Designing a nanobody against a Tissierellia zinc ribbon family protein

A surface that mixes charged and hydrophobic side chains poses a chemical problem. Covering its oily groups is favorable, but covering its charges strips away water, and a binder has to make up for that loss. The site studied here, on a zinc ribbon family protein from Tissierellia, presented such a mixture across a strand and a helix.

The target sequence was: MSFFNIYVERENMDFYQPILCSFCGKYGRYEAYIEYHVLRFFCIPLFIVKKKFFAVSTCCNNVYLIKNREKGFMIKRKQGHNVFLLEKDLELLTENDCHGTEAAL

The starting nanobody was: EVKLVESGGGLVQPGGSLRLSCAASGSISRFYEMGWYRQTPGKQRDLVADINNGGFTEYGDSVKGRFTISRDNTKNTVYLQMNSLKPEDTAVYYCYGATESDVLYWGQGTQVTVSS

The two are predicted to dock like this:
Amino acid sequence: MSFFNIYVERENMDFYQPILCSFCGKYGRYEAYIEYHVLRFFCIPLFIVKKKFFAVSTCCNNVYLIKNREKGFMIKRKQGHNVFLLEKDLELLTENDCHGTEAAL
Amino acid sequence: EVKLVESGGGLVQPGGSLRLSCAASGSISRFYEMGWYRQTPGKQRDLVADINNGGFTEYGDSVKGRFTISRDNTKNTVYLQMNSLKPEDTAVYYCYGATESDVLYWGQGTQVTVSS
Repeated sequence: MSFFNIYVERENMDFYQPILCSFCGKYGRYEAYIEYHVLRFFCIPLFIVKKKFFAVSTCCNNVYLIKNREKGFMIKRKQGHNVFLLEKDLELLTENDCHGTEAAL
Repeated sequence: EVKLVESGGGLVQPGGSLRLSCAASGSISRFYEMGWYRQTPGKQRDLVADINNGGFTEYGDSVKGRFTISRDNTKNTVYLQMNSLKPEDTAVYYCYGATESDVLYWGQGTQVTVSS
């Protein structure tokens, strides 16, 4: 469907959580982002299909999906000081997993 | 002001089915997204399913293929069809809605028990 596409915009949510990274073993932090997945017809934005929340670890630049949507919305509303992201809240994304497809998530 | 009301919970045998409903009442807000979380004692709420106002869905891994979420676009009502129920699905199921201003509302919860 070349007439319809999903366009992705990313915004920093000003959330920072110090971590000892279980992936690389170094100190770093999670930085949280929101992605807006917008359905477009040609170049015309129609509506936001999904708001997705991500954390990026600064020590190894891993990208994680924040699966706990309640925590994602709390961060978005600037209530992130009440939020602590656990490993169970996160899913590591890789290119081999094709997590960029909206239907798979 | 806005209130989510769940219904349809209960006791069912393994392999059985239930259909949960959740309707918004009170002052009508447009929910960008509605869905279901579930919680067992001593654990945090886990995603079961959600659906946005465009019909796009997401499912928790443990329920994918067995549960189906649907939404009545005209009434801020969401349904969860639960098939092939297992004892592991026993939990309190909470409806939720997220508004376009990113405010979450939660229902009171409805108990689902899967047991012989």

Every structure and every effect on binding came from computation, not experiment. Residues are numbered sequentially along each chain, not by an antibody scheme. Each mutant was made from and compared with the reference, meaning the best design so far.

In the starting model, the binder's E33, D50 and E58 formed salt bridges with target K50, and E33 also paired with target R69. The binder's CDR2 loop lay against the strand at F47 and V49, while CDR3 met the helix around F73.

The first mutant, N53F with E58M, was predicted to impair binding. Binder N53 had no steady contact, whereas E58 paired with target K50, which neutral methionine cannot do. The mutant could not be placed reliably on the target, so the lost charge was only a plausible cause.

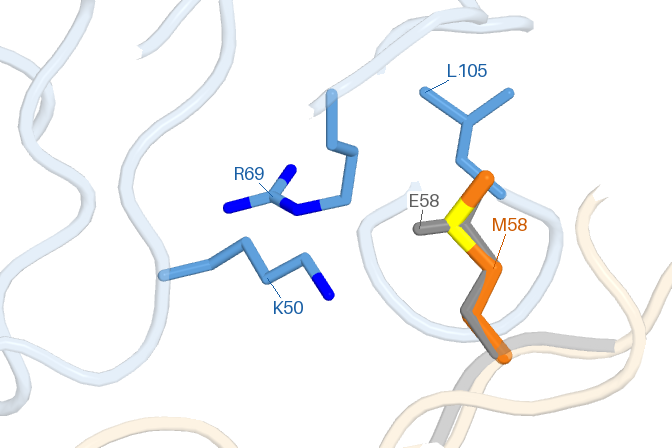
E58M is overlaid on the reference pose near target K50 and R69, with the old side chain gray, the new one orange and target residues blue. Each close-up shows one of several predicted models, with close polar atoms joined by dashes; only those that persist from model to model count as bonds in the text.

Y32E with D102E was predicted to destabilize the complex. Binder Y32 had rested against target K51, while D102 formed salt bridges with K51 and K76 and a backbone hydrogen bond to R77. No dependable pose emerged. Either the missing ring or the longer acid could have spoiled the fit.

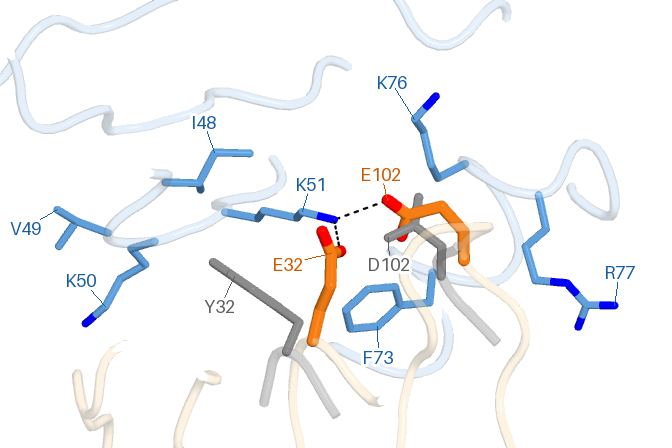
Y32E and D102E are shown with target K51, F73, K76 and R77.

Pairing Y32L with Y96K was predicted to impair binding, and the new contacts were uncertain. Leucine removed the ring beside target K51. Binder Y96 had only grazed target R69, but a lysine there may have been repelled by that arginine.

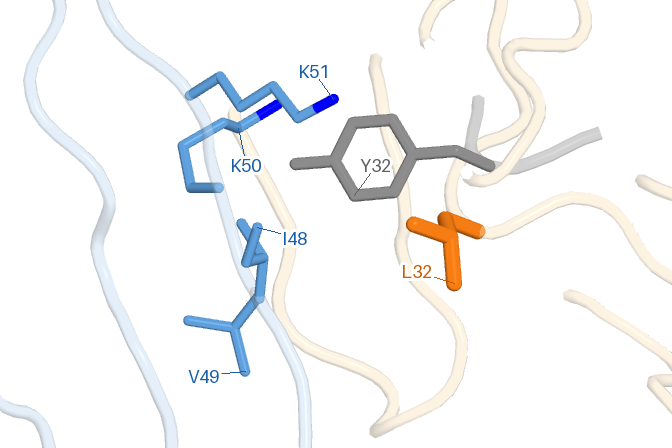
Y32L is shown beside target I48 through K51.

N52Y and D102G together were predicted to destabilize the complex. Binder N52 had hydrogen-bonded to the backbone of target V49, a role that bulky tyrosine might fill poorly, and glycine could make neither of D102's salt bridges. The mutant's position remained unresolved.

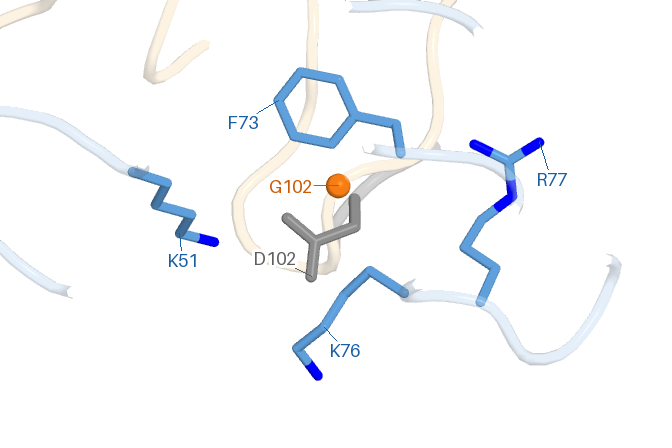
D102G is overlaid on the reference pose near target K51, F73, K76 and R77.

Impaired binding was also predicted for N53K with F56L, which had no reliable pose. Binder F56 had covered target F47 and V49. Leucine offered less surface for that job, and the added lysine may have been unwelcome near a basic site.

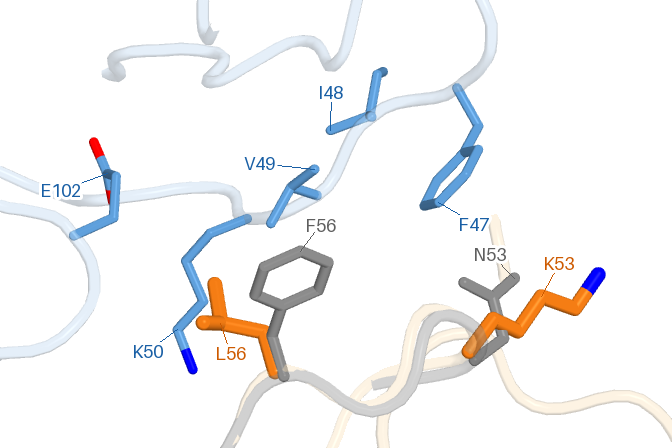
N53K and F56L are overlaid on the reference pose beside target F47 through K50.

N52T with D102S was predicted to destabilize the complex, and its geometry was unclear. Both replacements were polar, but small hydroxyl side chains may not have reproduced the hydrogen bond to target V49 or the attraction to K51 and K76.

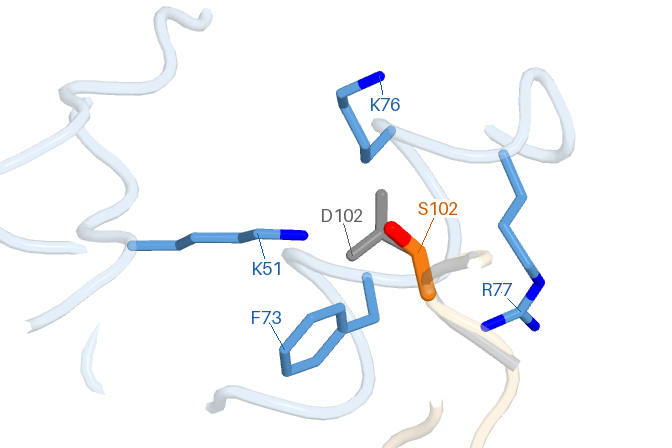
D102S is overlaid on the reference pose near target K51, F73, K76 and R77.

Y32F with A98V was predicted to improve binding greatly. Binder F32 kept the contact with target K51 and added I48, while V98 lay against target F73 as alanine had. Elsewhere, binder W106 gained a hydrogen bond to target E70. Dropping a hydroxyl and adding two methyl groups probably tightened hydrophobic packing, though their contributions could not be separated. This mutant became the reference.

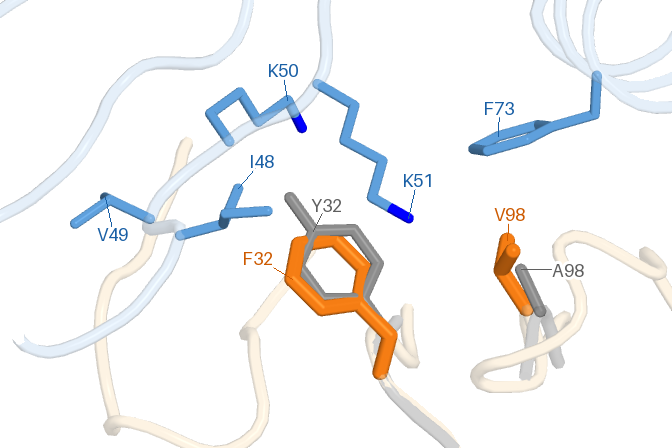
Y32F and A98V are shown with target I48, K51 and F73.

Adding Y96F and L104W was predicted to stabilize the complex. Binder position 96 had no steady contact before or after. L104 had touched target E70 and F73, and tryptophan extended that contact to R69, while binder V103 now reached target R77. The broad indole may have suited the phenyl ring and long side chains of this helix. Both mutations were carried forward.

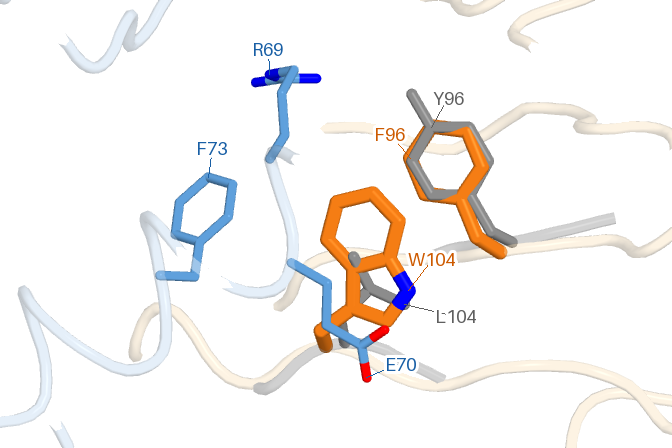
Y96F and L104W are shown with target R69, E70 and F73.

G54D with F56Y was predicted to impair binding. Binder G54 had only brushed target F47, and aspartate now lay against it, while Y56 kept target V49 but lost F47. In effect, F47 traded an aromatic neighbor for a charged one, probably a poor exchange for a hydrophobic ring.

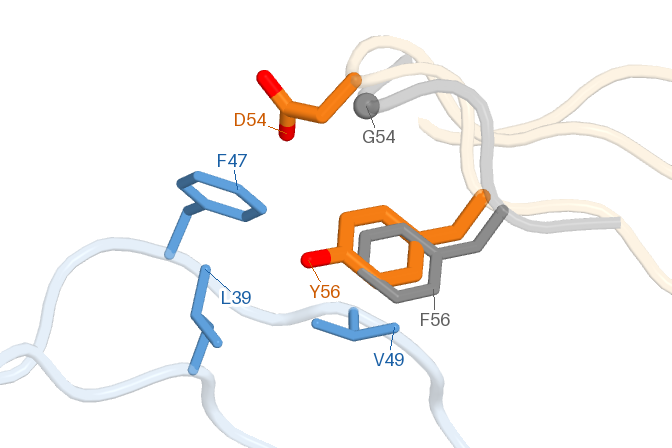
G54D and F56Y are shown with target L39, F47 and V49.

E33V with W104H was predicted to destabilize the complex severely, leaving no trustworthy pose. Valine could not replace binder E33's salt bridges to target K50 and R69. Histidine offered a smaller, more polar ring where tryptophan had spanned R69, E70 and F73. Either loss could have mattered.

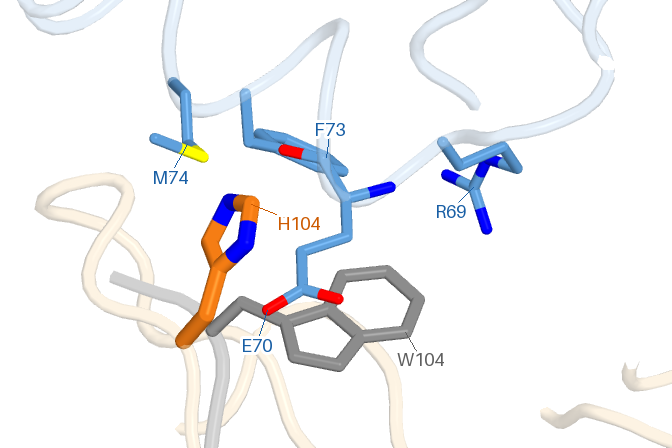
W104H is overlaid on the reference pose near target R69, E70 and F73.

Binding was predicted to be greatly impaired by N53M with W104N, and the new contacts could not be established. Because binder N53 had no steady partner, the likelier cause was the loss of tryptophan's broad contact with the target helix.

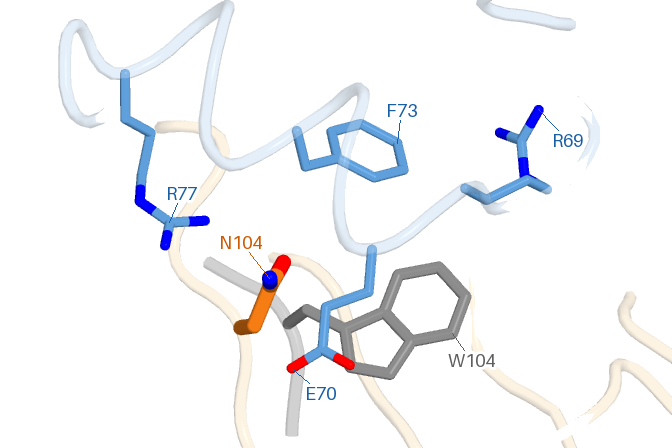
W104N is shown with target R69, E70, F73 and R77.

F32L with E33D was predicted to destabilize the complex strongly. In this reference, binder F32 touched target K51 and E33 bridged K50 and R69, but the mutant had no settled placement. Both swaps preserved broad chemical character, suggesting that the ring's shape, the acid's reach or both were important.

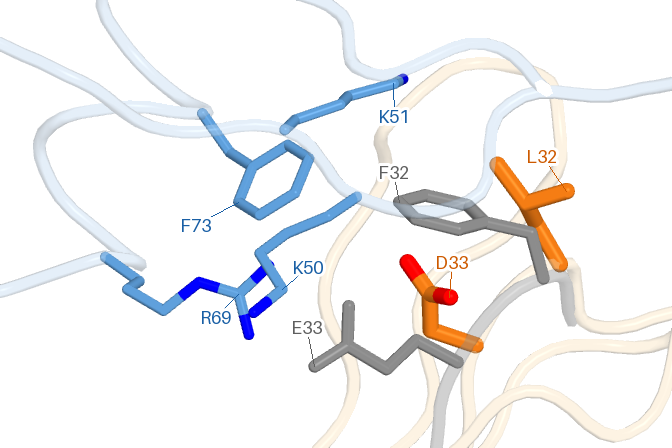
F32L and E33D are shown with target K50, K51, R69 and F73.

The combination of G54F and V103W was predicted to improve binding. Binder F54 rested on target F47, which glycine had scarcely reached, and W103 took over valine's contact with target R77. Aromatic rings pack well against each other and against arginine's flat charged group, so either mutation may have helped. This became the new reference.

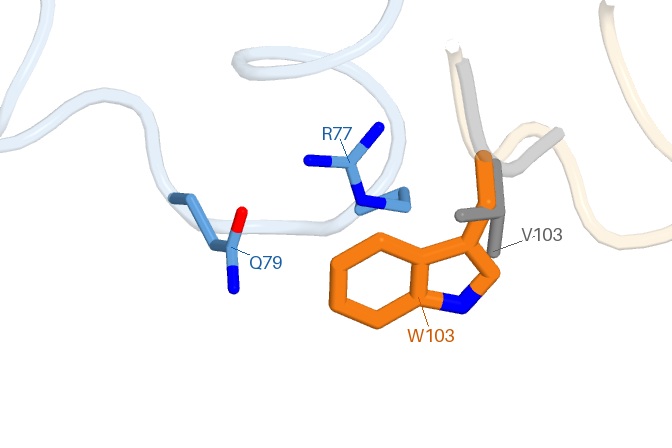
V103W is shown with target R77 and Q79.

N52S with W104M was predicted to impair binding severely. Binder S52 only grazed target V49, losing the backbone hydrogen bond, while M104 retained tryptophan's partners. Binder F56 gained contact with target L39, but D50 lost its salt bridge to R69 and W106 its packing against E70. The cost may have been spread across the interface.

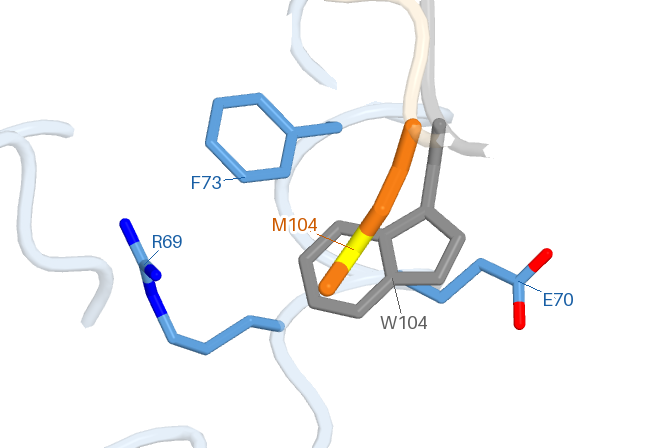
W104M is shown with target R69, E70 and F73.

A destabilized complex was predicted for F32D with D102T. Binder position 32 exchanged packing on target I48 and V49 for a salt bridge to K51. T102 kept the F73 contact and the backbone hydrogen bond to R77 but lost the bridges to K51 and K76. Binder E33 and D50 also lost their bridges to target K50 and R69, respectively. New contacts from binder N52 to target I48 and from W103 to Q79 apparently did not compensate.

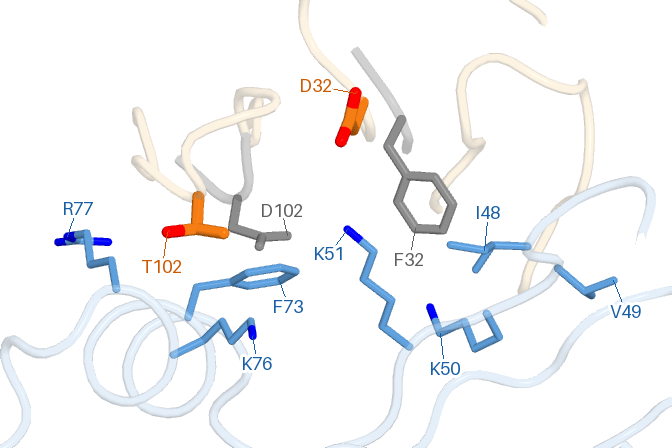
F32D and D102T are shown with target I48, V49, K51, F73, K76 and R77.

F54T with E58Q was predicted to destabilize the complex greatly, and no pose was convincing. Threonine removed the ring against target F47, and glutamine kept glutamate's size without the charge that paired with target K50. Either could have been responsible.

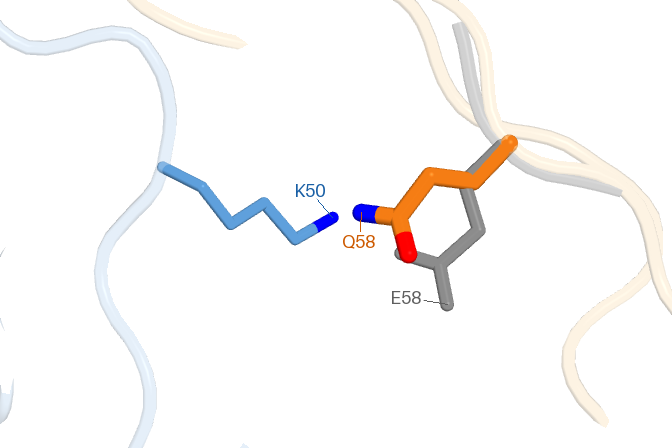
E58Q is overlaid on the reference pose beside target K50.

The best design overall carried Y32F, G54F, Y96F, A98V, V103W and L104W, and was predicted to bind far better than the start. Its confidently modelled interface also included a hydrogen bond from binder framework residue Q44 to the backbone of target K88.

Its sequence was: EVKLVESGGGLVQPGGSLRLSCAASGSISRFFEMGWYRQTPGKQRDLVADINNFGFTEYGDSVKGRFTISRDNTKNTVYLQMNSLKPEDTAVYYCFGVTESDWWYWGQGTQVTVSS

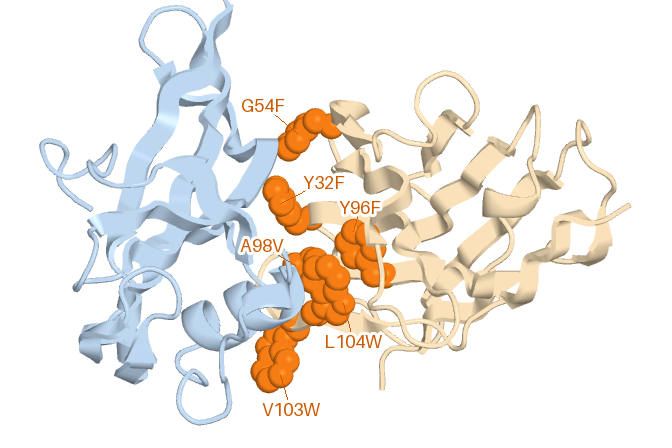
The whole final complex is shown with the target pale blue, the binder pale orange and side chains that differ from the start as orange spheres.

Because mutations came in pairs, preferences at single positions remained inferences. The predictions favored keeping the binder's acids against the target's basic residues: E33 and D50 for K50 and R69, E58 for K50, and D102 for K51 and K76. They also favored keeping binder N52 for the backbone of target V49.

Around those polar contacts, they favored hydrophobic packing: phenylalanines at binder positions 32, 54 and 56 over target F47 through V49, valine at 98 against F73, and tryptophans at 103 and 104 along the helix. They disfavored mutants that neutralized or resized the acids, replaced N52, added lysine near this basic surface, or exchanged the contacting rings for smaller or more polar side chains.